The starting design was an 81-residue minibinder, modelled against a Bacilli protein annotated as a multidrug MFS transporter (the sequence may be just one domain).

Target: MIFVTVGTHEQQFNRLIMEIDQLKANGRIDDEVFIQTGYSDYEPKHCQWTKFVSFDEMTNYIEKSRIVITHGGPASFLSVLEKHKSPIVVPRKFEFDEHVNNHQFDFAKRIQERGYGIYLVDDIKDLSETIKNFSDTNEDFVSNNTQFIDQFKIIIKDLMRSK

Starting binder: QKLKIMTTRKAIIQLLDAYDESENPEEFDVAEAFLEIAEANGGVDVFESDDGELHTVEEFAAYAKETKLTPYEFFDNFFFN

Modelled complex:
């Protein structure tokens, strides 16, 4: 099963939904596909879909799917990483009136450059090949900088004392 | 009264989503965002890190104001604690 989520942002993300529906229609995707479409107007013809899902439904879809395809919203793709799965991330773009900025690409790229296993798709035409070559790279999240946390505690103590 | 707790990890995710939705990211106030996140989650008092350490929402807000860390820098430093 492939699970696709476009989040709950009010602007359209039909670019992703239509591409997935077309890939299913033309046999490029053999998996059963479920799409959470949010506020997007396109109604898939070849995939199952719903507008919104509960937190528990979202969790279940992420856990049971072979591939999870998300928009570039941090909560969406970080939740997939937290379940030790590698998301395919398709950032929303300002130029297509999909978002209020282009920071979704920038943040997803930052996460990828830190070595977290995401597949970042900037050009929608690359989505088919990304699905075809998909391999889940279950990476453990490494503990962060203990020295920084100790310095955080010192700074907080000083700030609270001055009050 | 019982303290209302959320994880630091959940708070950082909500911070990043608030930043993602910001029309004016250069004017984004991280300290105010933590206070708003606490309110939105039913009046959260403390954030719990992965090692079980508790820090008040006020402490996070004060730290954000002192250091002027961006949401991405908060993620880099606190998400996987």
């Amino acid at each position: 099963m492939i699970f696709v989520t476009v989040g709950t942002h009010e602007q359209q993300f039909n670019r992703l939904i239509m591409e997935i529906d077309q890939l299913k229609a033309n046999g490029r995707i053999d998996d059963e596909v479920f799409i959470q479409t949010g506020y997007s107007d396109y109604e898939p013809k070849h995939c199952q879909w719903t507008k919104f899902v509960s937190f528990d439904e979202m969790t279940n879809y992420i856990e049971k799917s072979r591939i999870v395809i998300t928009h570039g919203g941090p909560a969406s793709f970080l939740s997939v990483l937290e379940k030790h799965k590698s998301p395919i991330v398709v950032p929303r773009k300002f130029e297509f009136d999909e978002h209020v900025n282009n920071h979704q690409f920038d943040f997803a790229k930052r996460i990828q450059e830190r070595g977290y296993g995401i597949y970042l798709v900037d050009d929608i035409k690359d989505l088919s090949e990304t699905i075809k070559n998909f391999s889940d790279t279950n990476e453990d999240f490494v503990s962060n900088n203990t020295q920084f946390i100790d310095q955080f505690k010192i700074i907080i103590k000083d700030l609270m004392r001055s009050k | 009264q019982k303290l209302k707790i959320m994880t630091t990890r959940k708070a950082i995710i909500q911070l990043l989503d608030a930043y993602d939705e910001s029309e004016n990211p250069e004017e984004f106030d991280v300290a105010e965002a933590f206070l708003e996140i606490a309110e939105a989650n039913g009046g959260v008092d403390v954030f719990e890190s992965d090692d079980g350490e508790l820090h008040t929402v006020e402490e996070f807000a004060a730290y954000a104001k002192e250091t002027k860390l961006t949401p991405y820098e908060f993620f880099d430093n606190f998400f996987f604690n």

The binder's first helix lay against target Pro74 and Ala75, with binder Asp20 hydrogen bonding to target His99 and Gln104. Its fourth helix set Phe75 against target Leu78, Phe107 and Ile111, while its third followed the hydrophobic face of the target's C-terminal helix, from Phe148 to Met160. All structures and outcomes here were computed, not measured.

The first variant changed aspartate 17 to glutamate and tyrosine 63 to phenylalanine, and was predicted to keep the starting affinity. In the first helix, Glu17 preserved the hydrogen bond to the backbone of target Ala75. In the third, Phe63 covered the same hydrophobic patch as tyrosine, suggesting the hydroxyl was dispensable. The starting design remained the running best.

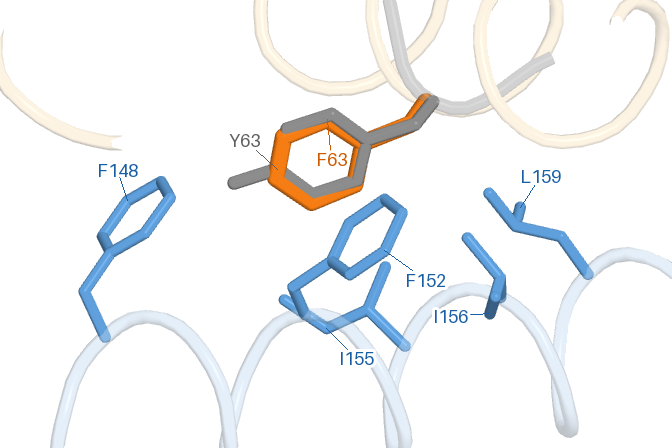
Tyrosine 63 to phenylalanine, with the old side chain gray, the new one orange, and target residues including Phe148, Phe152 and Ile155 blue. These views use one predicted model apiece and draw its polar contacts as dashes; some don't hold up in repeat predictions, and the text doesn't count them.

With asparagine 77 to arginine, phenylalanine 80 to proline and asparagine 81 to glutamine, the modelled complex seemed just as tightly bound. Binder Arg77 still met target Phe148. In the binder's tail, Pro80 largely gave up the ring's contacts with target Tyr116 and Phe141, while Gln81 reached target Arg114 and Tyr116, perhaps compensating. None was kept.

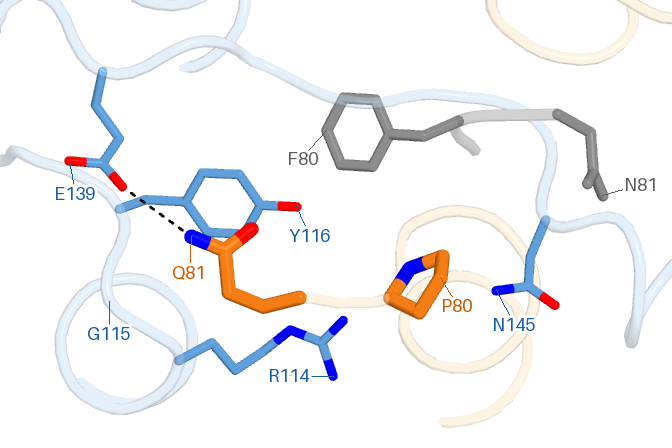
Phenylalanine 80 to proline and asparagine 81 to glutamine near target Arg114 and Tyr116, with the old binder overlaid on the new pose.

Next to the running best, the glutamate 66 to aspartate variant was predicted to bind about equally well. The shorter acid on the third helix still rested against target Leu159, and was not adopted.

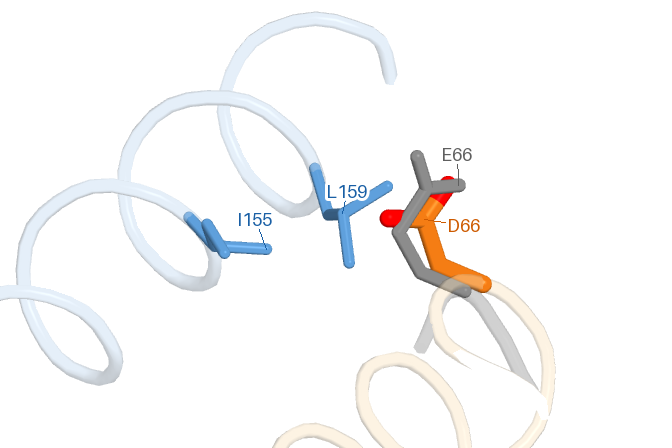
Glutamate 66 to aspartate beside target Ile155 and Leu159.

Phenylalanine 80 to alanine on the binder sent predicted binding up. The ring's contacts with target Tyr116 and Phe141 gave way to a backbone-to-backbone hydrogen bond with target Val142 and contact with Asn144. A small side chain may have let the tail's main chain settle closer, and alanine, unlike the earlier proline, has a backbone NH to offer. This became the running best.

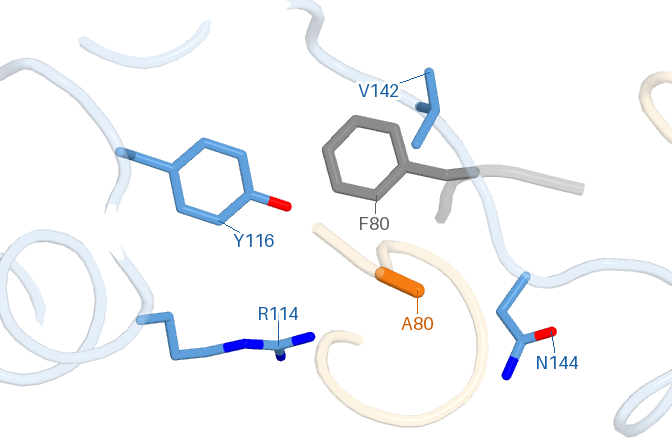
Phenylalanine 80 to alanine near target Tyr116, Val142 and Asn144, with the old binder overlaid on the new pose.

Under aspartate 20 to glutamate, proline 25 to isoleucine and alanine 80 to methionine, computed binding was worse. Binder Glu20 kept hydrogen bonds to target His99 and Gln104, and binder Ile25 still met target His103. Met80 traded the tail's bond to target Val142 for contact with Tyr116, a plausible cost, though the mutations were not tested separately.

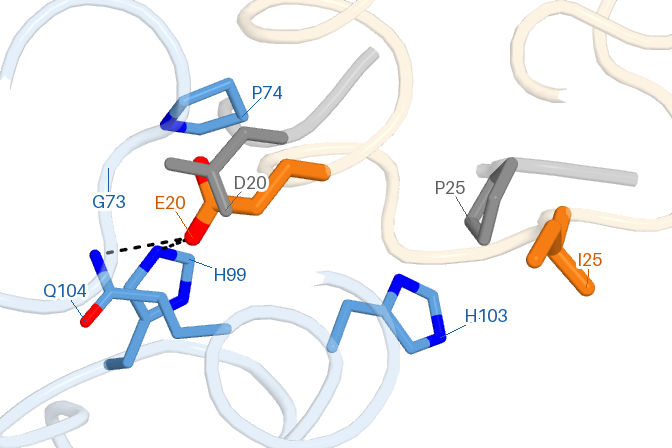
Aspartate 20 to glutamate and proline 25 to isoleucine near target His99, His103 and Gln104.

The variant pairing phenylalanine 74 to leucine with phenylalanine 79 to valine was predicted to lose affinity. Neither residue at binder position 74 touched the target consistently. In the tail, Val79 still met target Phe141 but lacked the backbone hydrogen bond to Arg114. Either ring might have helped hold this end of the binder in shape.

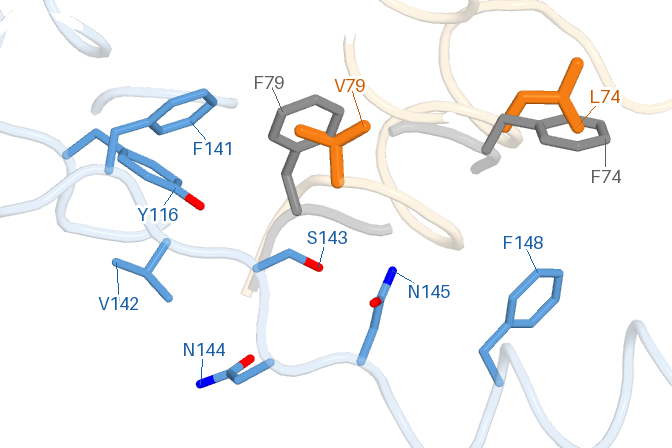
Phenylalanine 74 to leucine and phenylalanine 79 to valine, with target Tyr116, Phe141 and Phe148.

With threonine 8 to isoleucine and aspartate 50 to glutamate, the modelled complex seemed more tightly bound. Ile8, in the binder's first helix, only grazed target Phe148 and Ile149. Glu50, in a binder loop, kept the hydrogen bond to target Ser143 and added one from its backbone to Asn145. Either could have helped, and both were carried forward.

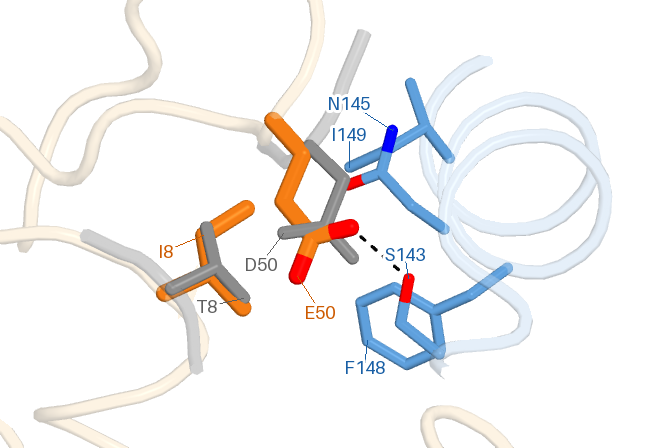
Threonine 8 to isoleucine and aspartate 50 to glutamate near target Ser143, Asn145, Phe148 and Ile149.

Against this new running best, the isoleucine 8 to alanine variant was predicted to bind worse. The light touch on target Phe148 and Ile149 vanished, as did binder Glu50's backbone bond to target Asn145. Isoleucine's bulk may therefore have supported the neighboring interface despite making little contact itself.

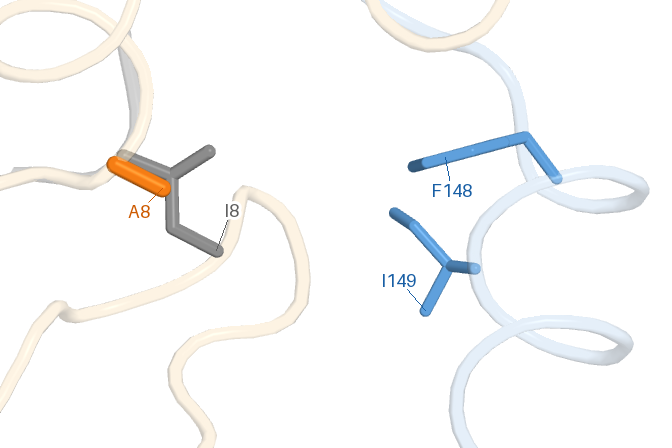
Isoleucine 8 to alanine, with target Phe148 and Ile149.

Phenylalanine 79 to serine on the binder brought predicted binding down. The small polar residue lost both the contact with target Phe141 and the backbone bond to Arg114, and binder Glu50 let go of target Ser143 and Asn145. Together with the earlier valine variant, this suggested that a large ring here helped organize the region.

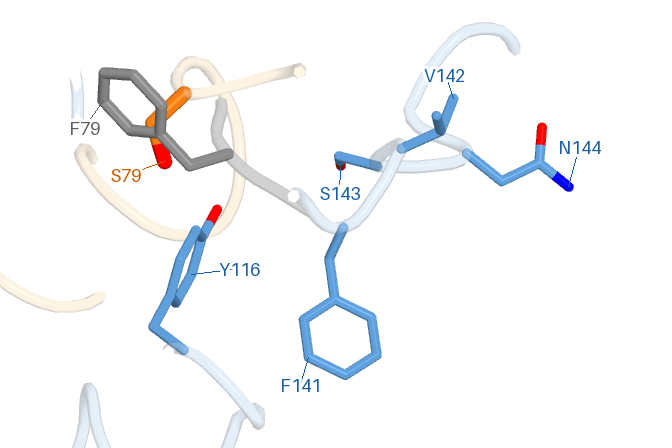
Phenylalanine 79 to serine near target Tyr116, Phe141 and Ser143.

Under phenylalanine 75 to valine, computed binding was far worse. From the fourth helix, the ring had reached target Leu78, Phe107, Ile111 and Phe141, whereas valine reached only Phe107. Being hydrophobic was apparently not enough, since the side chain also needed the size to span this pocket.

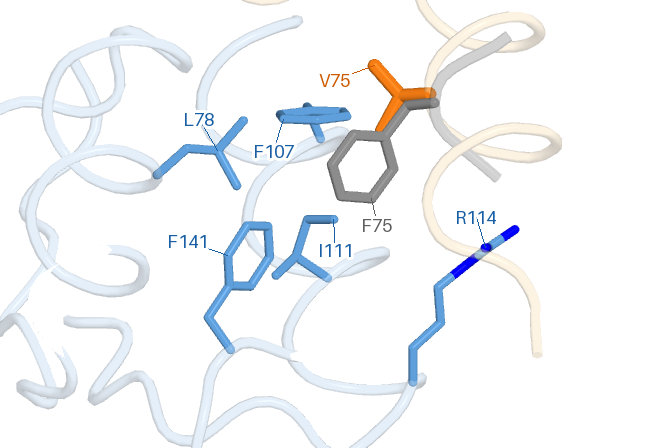
Phenylalanine 75 to valine among target Leu78, Phe107, Ile111 and Phe141.

The variant combining phenylalanine 60 to leucine and tyrosine 63 to isoleucine was predicted to lose a great deal of affinity. Both third-helix positions lost target Phe148, and position 63 shifted from target Phe152 and Ile155 to Ile156 and Leu159. Broad rings probably fitted the target's phenylalanines better than branched chains did, though neither mutation could be blamed alone.

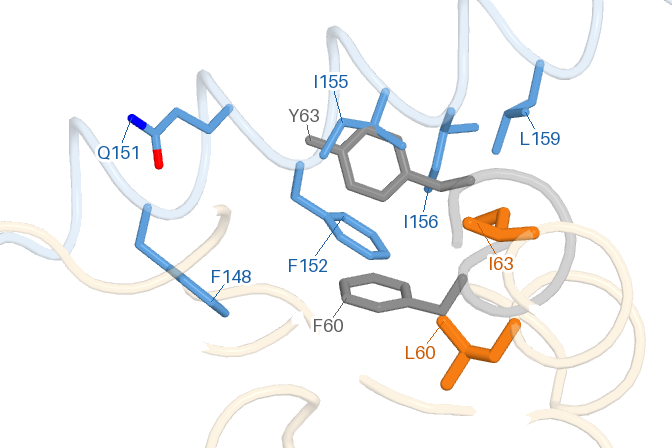
Phenylalanine 60 to leucine and tyrosine 63 to isoleucine beside target Phe148, Phe152, Ile156 and Leu159.

With isoleucine 8 to tryptophan, tyrosine 63 to phenylalanine and aspartate 76 to tyrosine, the modelled complex seemed more loosely bound. Binder Trp8 gained packing against target Ile149 and Phe152, but binder Tyr76 could not keep aspartate's salt bridges to target Arg110 and Arg114. The bridge from binder Arg9 to target Glu82 also went. Lost charge pairing may have outweighed the added packing.

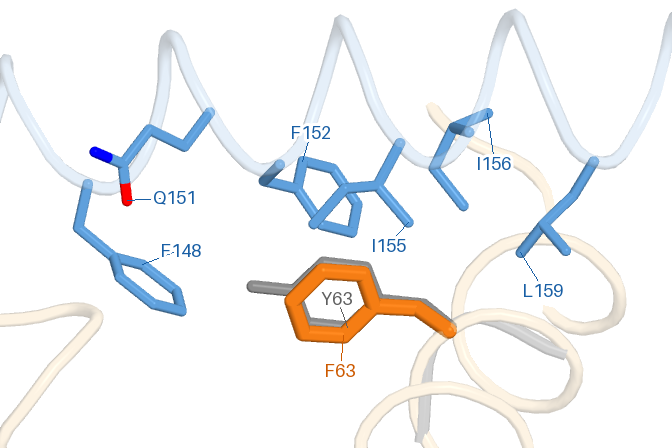
Tyrosine 63 to phenylalanine beside target Phe148, Phe152, Ile155 and Ile156.

Next to the running best, the glutamate 50 to glutamine variant was predicted to bind far worse. Though similar in size, the amide lost the loop's hydrogen bonds to target Ser143 and Asn145 and merely brushed Ile149. Aspartate and glutamate had both bonded to that serine, so the site seemed to favor a carboxylate, a stronger hydrogen bond acceptor.

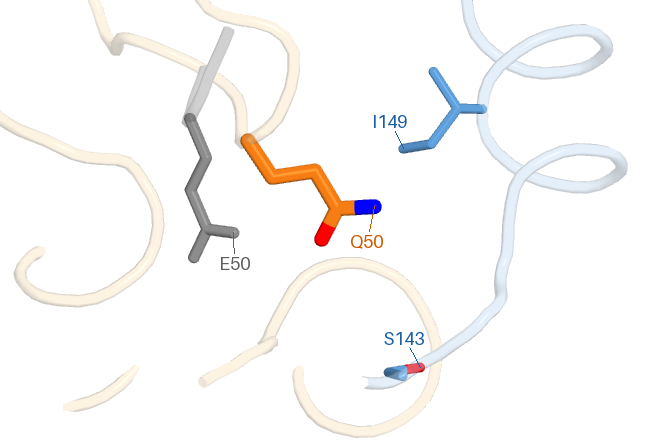
Glutamate 50 to glutamine near target Ser143 and Ile149, with the old binder overlaid on the new pose.

Histidine 55 to valine on the binder moved predicted binding up. This third-strand position kept its contact with target Phe152 and dropped Ile149, while binder Ala80 shifted onto target Val142 and Ser143. Valine suits both strands and nonpolar neighbors, but the contacts did not clearly explain the gain. It joined the running best.

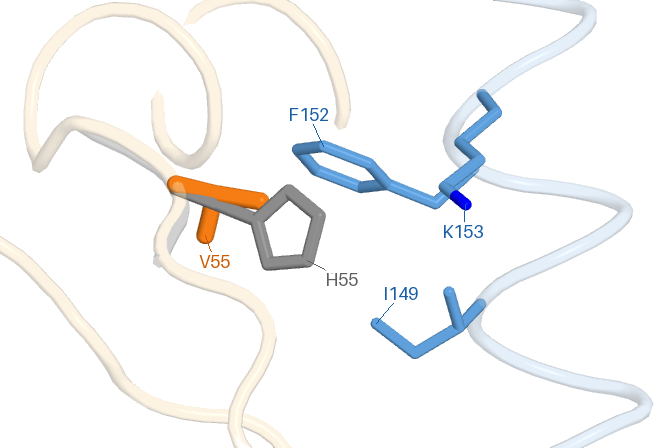
Histidine 55 to valine near target Ile149, Phe152 and Lys153.

Under glutamate 66 to tyrosine, computed binding was essentially unaffected. The ring lay against target Ile155 and Leu159 just as glutamate had, finding no new partner, and the running best stayed unchanged.

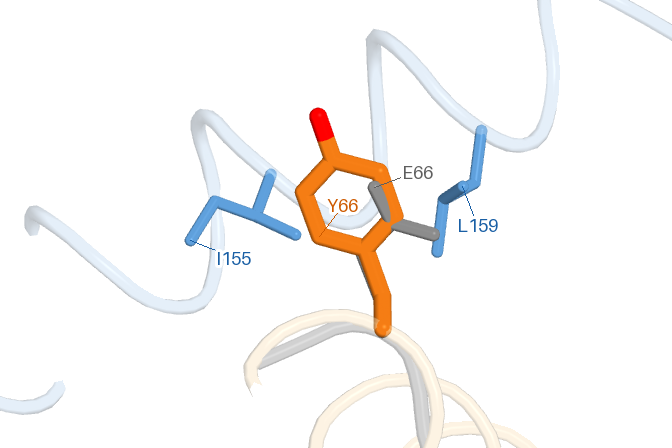
Glutamate 66 to tyrosine beside target Ile155 and Leu159.

The variant with aspartate 20 to leucine and aspartate 51 to leucine was predicted to lose affinity sharply. Binder Leu20 picked up target His103 and Phe107, but its side chain could not hydrogen bond to His99 or Gln104. In the binder loop, Leu51 lost the bond to target Asn145. Nonpolar bulk seemed a poor substitute at one or both of these polar sites.

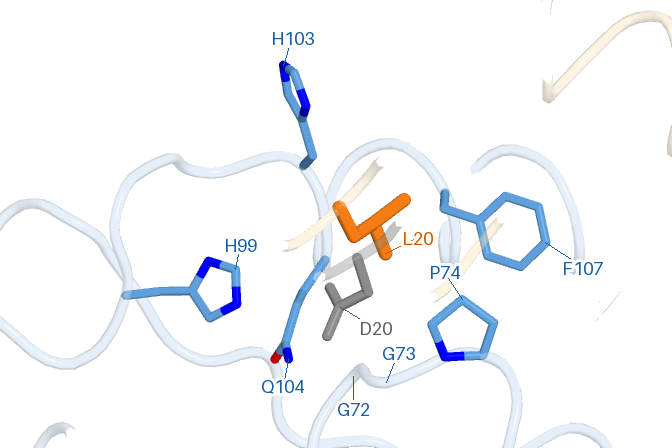
Aspartate 20 to leucine among target Pro74, His99, His103, Gln104 and Phe107.

With asparagine 81 to aspartate, the modelled complex seemed about as tightly bound as before. The binder's terminal residue exchanged hydrogen bonds with target Arg114 and Tyr116 for a salt bridge to that arginine. The trade looked even, and the mutation was not kept.

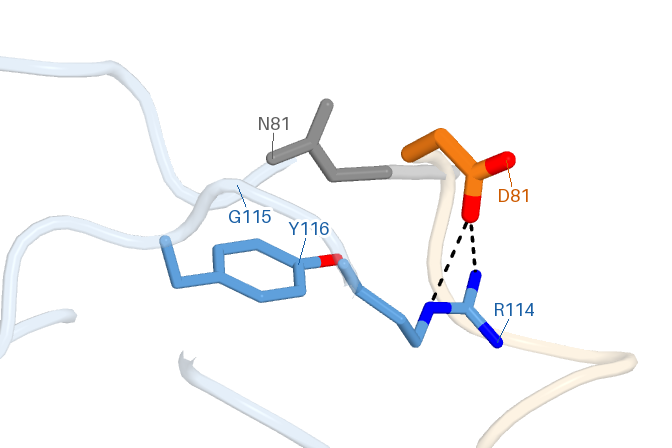
Asparagine 81 to aspartate near target Arg114, Gly115 and Tyr116.

Compared with the running best, the variant carrying serine 49 to glycine, alanine 62 to leucine and glutamate 66 to tyrosine was predicted to bind better. On the third helix, Leu62 settled against target Ile156 and Leu159, which alanine had scarcely reached, and binder Tyr66 met target Ile155 and Leu159. Binder Gly49 left target Ile149, while binder Glu53 took up that contact and bonded to target Asn145. Tyrosine alone had changed little, so the gain probably involved the other mutations or the combination. All three were kept.

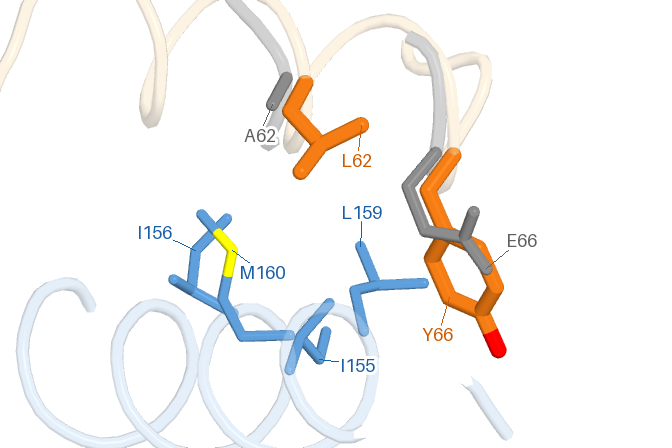
Alanine 62 to leucine and glutamate 66 to tyrosine beside target Ile155, Ile156, Leu159 and Met160.

That variant was the overall best, with a confidently modelled interface and far better predicted binding than the start. It carried threonine 8 to isoleucine, serine 49 to glycine, aspartate 50 to glutamate, histidine 55 to valine, alanine 62 to leucine, glutamate 66 to tyrosine and phenylalanine 80 to alanine.

Final binder: QKLKIMTIRKAIIQLLDAYDESENPEEFDVAEAFLEIAEANGGVDVFEGEDGELVTVEEFALYAKYTKLTPYEFFDNFFAN

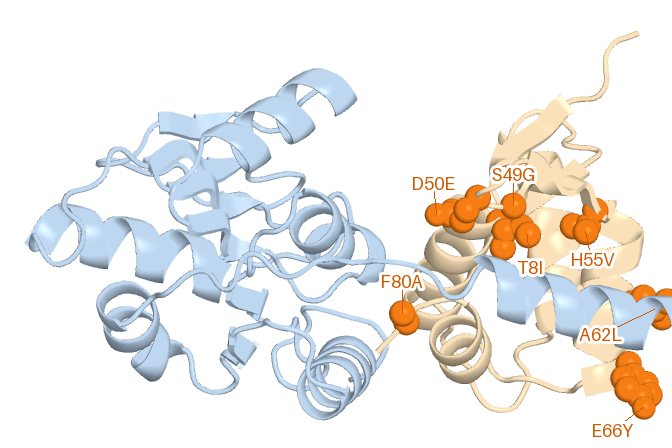
The whole final complex, with the target pale blue, the binder pale orange and side chains that differ from the start as orange spheres.

The predictions favored a binder that met this target's hydrophobic surfaces with aromatic rings: Phe75 in the pocket around target Phe107, Phe79 beside target Phe141, and rings at binder positions 60 and 63 facing target Phe152. Around these, the binder did well with isoleucine at 8, valine at 55 and, less certainly, leucine at 62. At 80 they favored a small residue whose backbone could pair with target Val142. Binder positions 17, 66 and 81 tolerated the substitutions tried.

At the polar sites, the predictions favored acids, most clearly at binder position 50, facing target Ser143 and Asn145. Combined mutations also pointed toward keeping binder Asp20 by target His99 and Gln104, and binder Asp76 by target Arg110 and Arg114. They disfavored shrinking those aromatic anchors or replacing those acids with neutral side chains, even where the replacement added packing.